Refining a minibinder against YtxJ

The starting design is a 63-residue minibinder that lays its first and third helices against YtxJ, a bacillithiol system redox-active protein from Salibacter.

Target sequence: MSWHELKSEEELNRLLEEKPYSFAIFKHSSRCGVSSWVKRSFQSDWKAEFSDVDIFEVDVIRNRQLSQIIADNFKVYHESPQLIVIDNGKVVHHESHNNIEAESLTTIQS

Starting binder: GDEELFQEFLEIAKKMAKEELNPGRRKKADAMLKKLRKASKSDRKKYRNKTLAFLMKHADAAQ

In helix 1, the binder's Leu5, Glu8, Phe9 and Ile12 gather around target Trp37, while Ile12 and Met16 reach target Val34. Helix 3 meets the same two target residues, along with target His97, Asn98 and Glu101. All structures and outcomes here come from computation, not experiment. Each step mutates the current lead, meaning the best binder so far, and is judged against it.

Are L5I, E8R, F9R and R48E worth making together? All four original residues touch target Trp37, and Glu8 forms a salt bridge with target Arg40. Probably not; binding is predicted to fall sharply. No reliable pose emerges. Putting charge in place of Phe9 and reversing it opposite target Arg40 are plausible causes, though their effects cannot be separated.

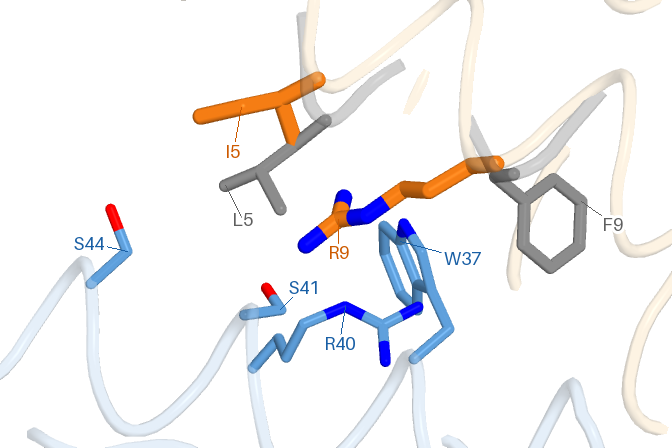
F9R and L5I, overlaid on the earlier pose, with old side chains gray, new ones orange, and target Trp37, Arg40 and Ser41 blue. Dashes in these pictures mark polar contacts in a single prediction; some don't hold up in repeat predictions, and the text doesn't count them.

Does L52I impair binding? Binder Leu52, in helix 3, rests against target Val34, His97 and Asn98. No, predicted binding improves, and this becomes the current lead. Isoleucine keeps those partners, while binder Leu5 loses touch with target Ser41. The contacts do not explain the gain, though the different branching may fit better.

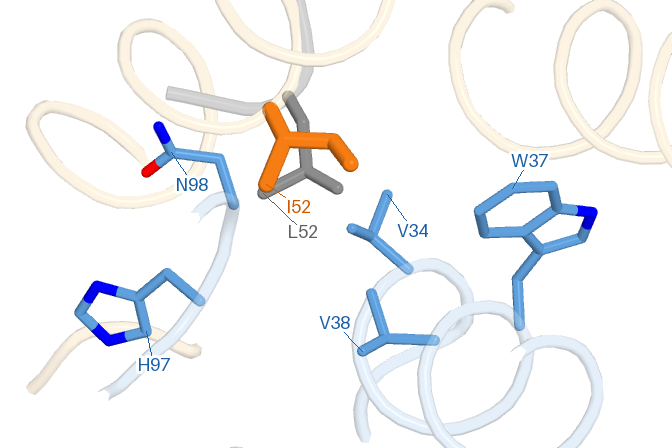
L52I among target Val34, Trp37, His97 and Asn98.

Would you expect L5T, E8N, N49Y and M56W to help the binder engage? Leu5 and Glu8 meet target Trp37, Asn49 meets target Asn98, and Met56 covers target Cys32, Val34 and His97. No, they are predicted to hinder engagement severely. The binder cannot be placed with confidence, perhaps because tryptophan crowds its site or Asn8 cannot keep the salt bridge.

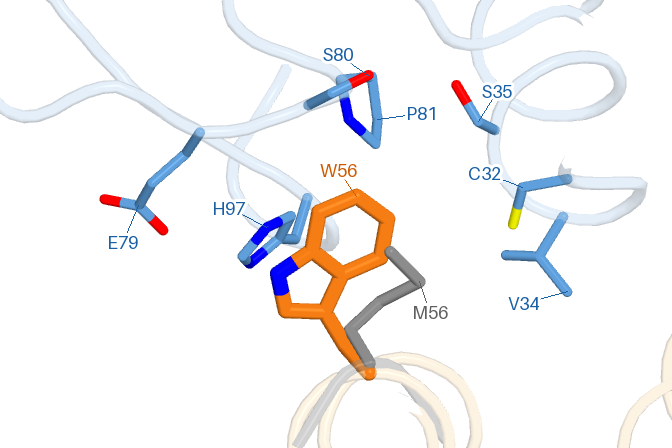
M56W, overlaid on the earlier pose, near target Cys32, Val34 and His97.

Could E8D, S40K, R48I and N49K weaken the interaction? Glu8 pairs with target Arg40, Glu8 and Arg48 touch target Trp37, Asn49 touches target Asn98, and binder Ser40 has no lasting partner. Unlikely; they are predicted to strengthen it, and all four join the current lead. Asp8 keeps only the salt bridge, Ile48 lies against target Trp37, and Lys49 pairs with target Glu101. Binder Leu5, Ile52 and Ala53 gain contacts with target Arg40, Trp37 and Asn98, respectively. Nonpolar cover for the tryptophan and the added charge pair may both contribute.

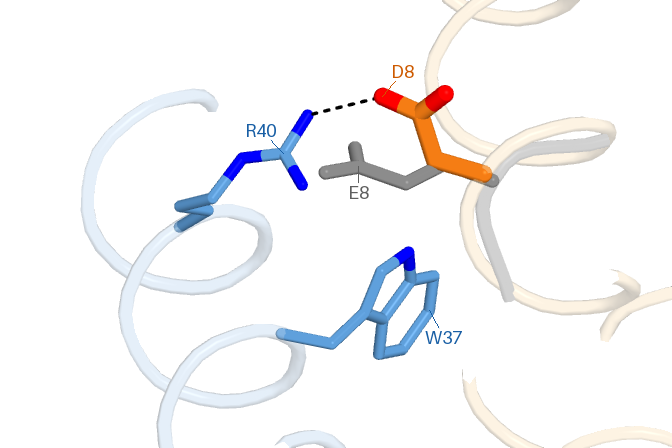
E8D beside target Trp37 and Arg40.

What is the impact of F9H, I52R, A53L and M56V? Phe9 and Ile52 touch target Trp37, Ile52 and Met56 touch target Val34, and Ala53 meets target Asn98. Predicted binding strength decreases greatly. The pose becomes uncertain, and a charged arginine in this nonpolar patch is one likely cause.

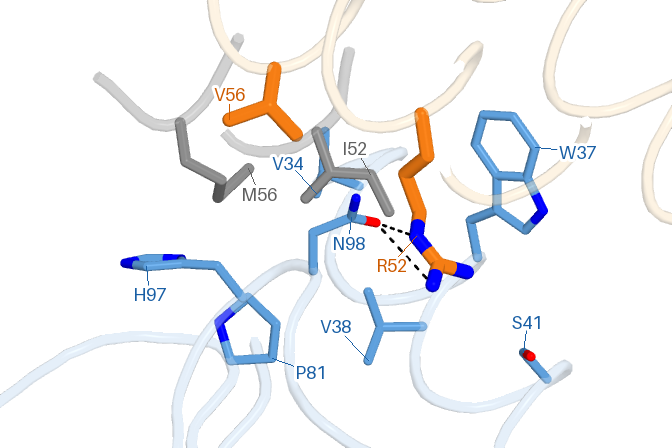
I52R and M56V near target Val34, Trp37 and His97.

Is it worth trying F9Y, I12N, K45N and I52T? Phe9, Ile12 and Ile52 surround target Trp37, and Lys45 pairs with target Glu101. Probably not; a large loss of binding is predicted. There is no dependable pose to inspect, but making three nonpolar contacts more polar while removing a charge could account for it.

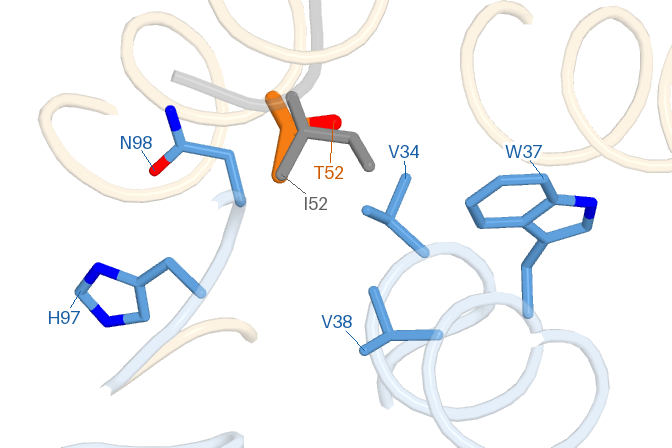
I52T among target Val34, Trp37, His97 and Asn98.

Do L5N, F9H, K45E and K49Y impair binding? Leu5 and Phe9 lie against target Trp37, and both lysines pair with target Glu101. Yes, modelled binding is badly impaired. No convincing arrangement is found. The set probably weakens the nonpolar cover on the tryptophan while placing like charges near each other.

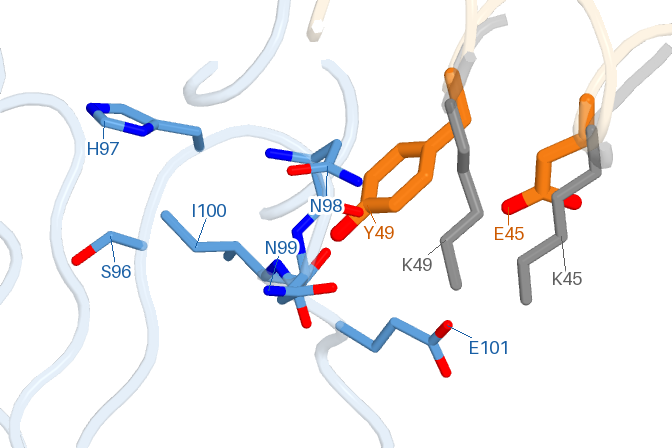
K49Y and K45E, overlaid on the earlier pose, near target Asn98 and Glu101.

Would you expect L5W, I48A, L55F and A61V to help? Leu5 and Ile48 touch target Trp37, Leu55 grazes target Val34, and Ala61 has no stable contact. No, computed engagement is much poorer. Trp5 still meets target Trp37, and Phe55 and Val61 reach target Val34 and Cys32, respectively. However, Ala48 loses its contact and binder Ile12 leaves target Val34. The new contacts may not make up for disturbed central packing.

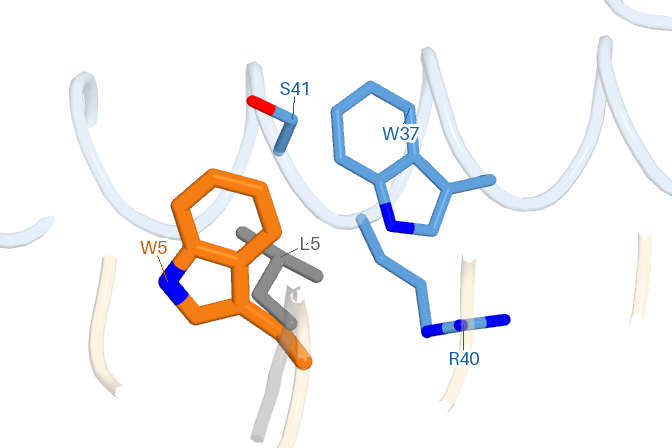
L5W beside target Trp37, Arg40 and Ser41.

Could A53G weaken the interaction? Binder Ala53, in helix 3, sits against target Asn98. Unlikely; predicted binding stays similar, and the current lead is unchanged. Glycine only brushes that asparagine, while binder Lys49 gains a backbone hydrogen bond to it. Either the methyl group matters little or the two changes offset each other.

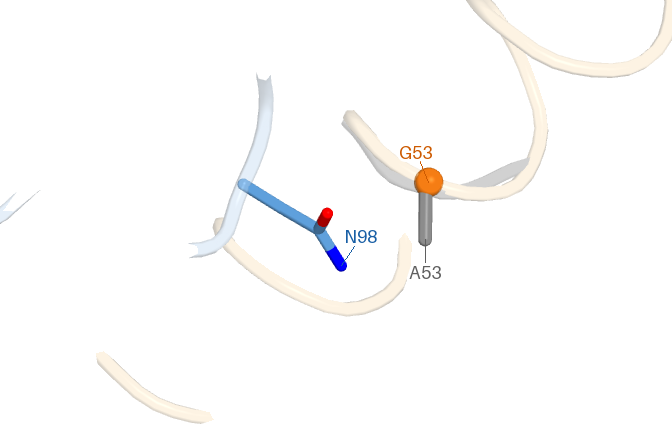
A53G beside target Asn98.

How does K28I affect binding strength? Binder Lys28 lies in helix 2, with no regular target partner. Predicted binding strength decreases, so the mutation is dropped. Isoleucine has no partner either, leaving the loss unexplained by contacts. An effect on the binder's own fold is possible.

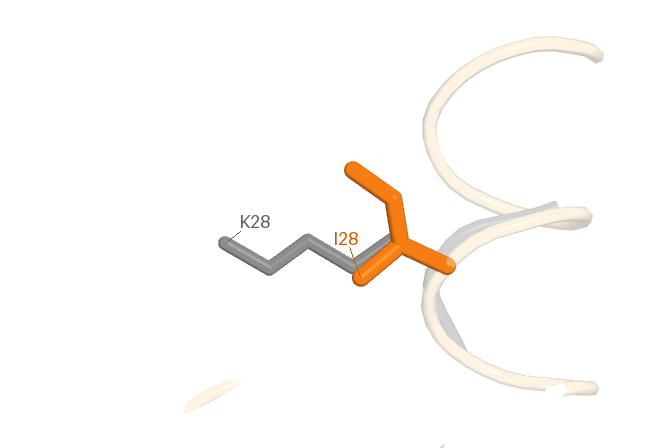
K28I, with no target residue close enough to be drawn.

Are L5M, K45R, K49T and A53T worth making? Leu5 touches target Trp37 and Arg40, the lysines pair with target Glu101, and Ala53 meets target Asn98. Probably not; binding is predicted to fall steeply. Met5 adds target Ser41, and Arg45 bridges target Asp45 and Glu101. Thr49 trades its salt bridge for a hydrogen bond to the backbone of target Asn98, which Thr53 scarcely reaches. That trade may be costly, but the contacts give no clear reason for so large a loss.

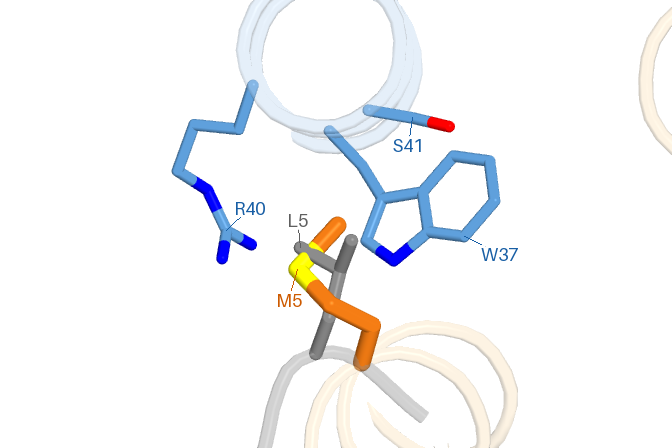
L5M beside target Trp37, Arg40 and Ser41.

Does L5E impair binding? Binder Leu5, early in helix 1, leans on target Trp37 and Arg40. Yes, predicted binding is heavily impaired. Glutamate stays against the tryptophan and hydrogen-bonds to target Ser41, but binder Asp8 loses its salt bridge with target Arg40. A second acid here seems to upset that pairing while offering less nonpolar surface.

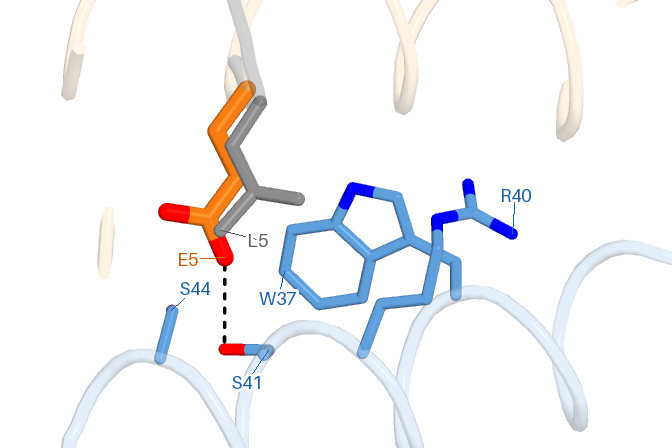
L5E near target Trp37, Arg40 and Ser41.

Would you expect F9I to help the binder engage? The ring of binder Phe9 rests on target Trp37. No, it is predicted to hinder engagement greatly. This single mutation leaves no trustworthy pose. Being nonpolar appears insufficient here, as a branched side chain probably cannot reproduce the contact between two aromatic rings.

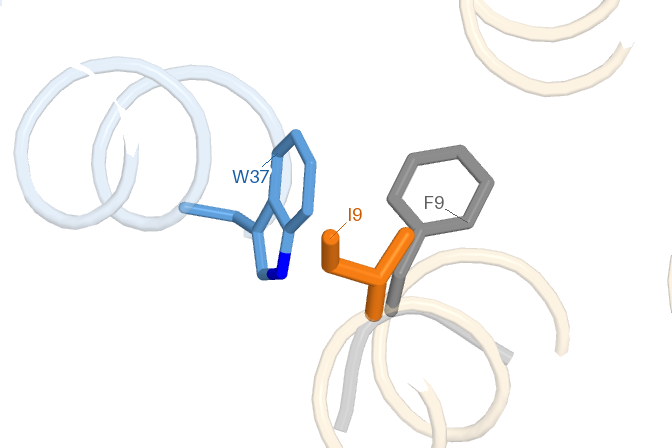
F9I, overlaid on the earlier pose, beside target Trp37.

Could D30L, A53G, A59G and A61N weaken the interaction? Ala53 touches target Asn98, while Asp30 in helix 2 and the two alanines in the binder's tail make no persistent contact. Unlikely; the interaction is predicted to strengthen, and all four enter the current lead. Asn61 reaches target Arg31, binder Met56 regains target Cys32, and binder Lys49 forms a backbone hydrogen bond to target Asn98. Since A53G alone gives that bond without a gain, the other mutations probably contribute, although Leu30 and Gly59 stay off the interface.

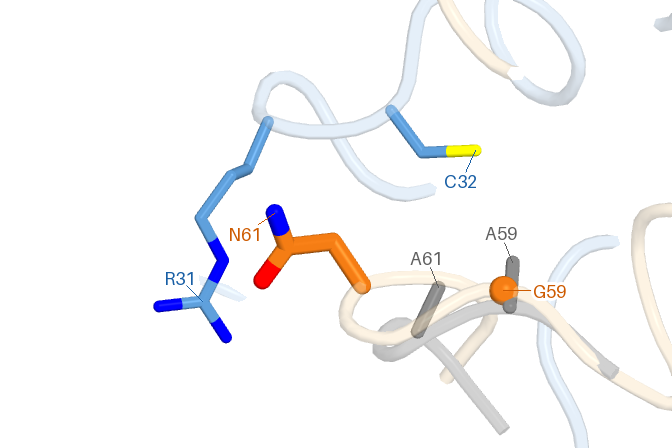
A61N and A59G with target Arg31 and Cys32.

What is the impact of N22S? Binder Asn22 sits in a loop without a consistent target contact. Computed binding strength is essentially unaffected, and the current lead stays. Serine also finds no partner, so exchanging these small polar residues probably changes little.

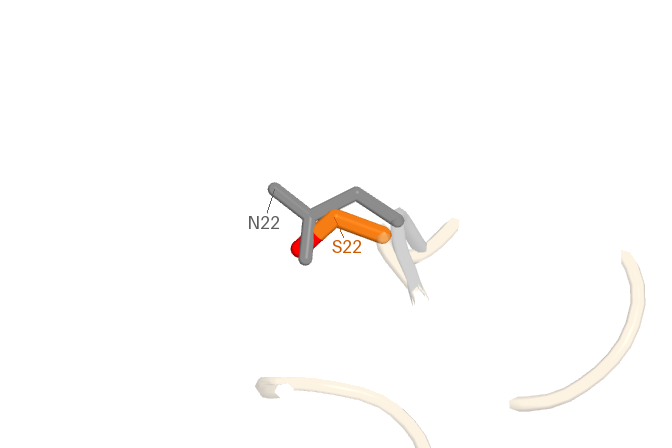
N22S, with no target residue near enough to be shown.

Is F9A worth making? Binder Phe9 still lies against target Trp37. Probably not; a large drop in binding is predicted. Alanine keeps a contact there, and binder Lys45 gains a salt bridge with target Asp45. However, binder Leu5, Met16 and Ile52 lose their packing against target Trp37, Cys32 and Val34, respectively. Together with F9I, this suggests that the ring's size and shape help seat both helices.

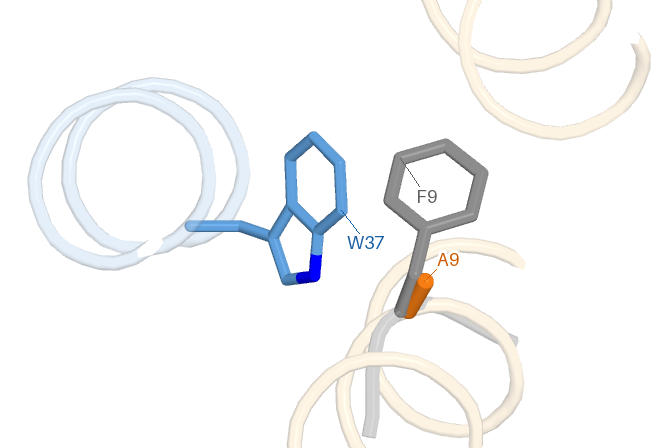
F9A beside target Trp37.

The best design overall carries E8D, D30L, S40K, R48I, N49K, L52I, A53G, A59G and A61N. Its modelled interface is confident, and it is predicted to bind far better than the starting design.

Final binder: GDEELFQDFLEIAKKMAKEELNPGRRKKALAMLKKLRKAKKSDRKKYIKKTIGFLMKHGDNAQ

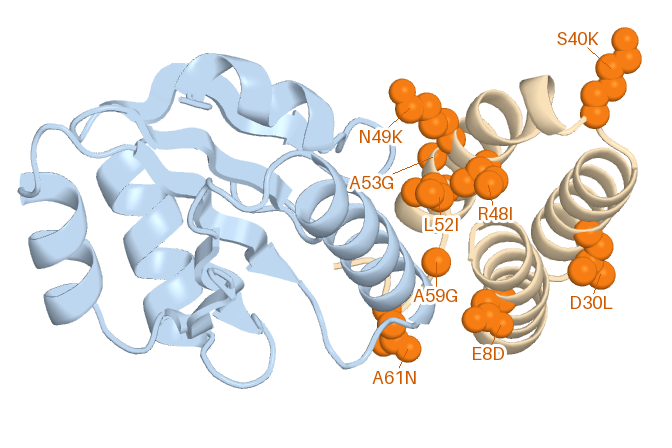
The final complex, with the target pale blue, the binder pale orange and the side chains that differ from the start as orange spheres.

For this target, the predictions favor a closely fitted nonpolar surface around its Trp37 and Val34. The binder supplies this through Leu5, Phe9, Ile12 and Met16 in helix 1, and Ile48, Ile52 and Met56 in helix 3. Single mutations give the clearest evidence: phenylalanine is preferred to isoleucine or alanine at position 9, isoleucine to leucine at 52, and leucine to glutamate at 5.

Around that patch, the favored design offers an acid at position 8 for target Arg40, a lysine at 49 for target Glu101, and an asparagine at 61 beside target Arg31, though these choices are tested only in groups. The predictions argue against putting charged or polar side chains in the central patch, shrinking Phe9, or giving up the flanking salt bridges. They also caution against assuming that an added contact will help, or that a position away from the interface, such as binder Lys28, is free to change.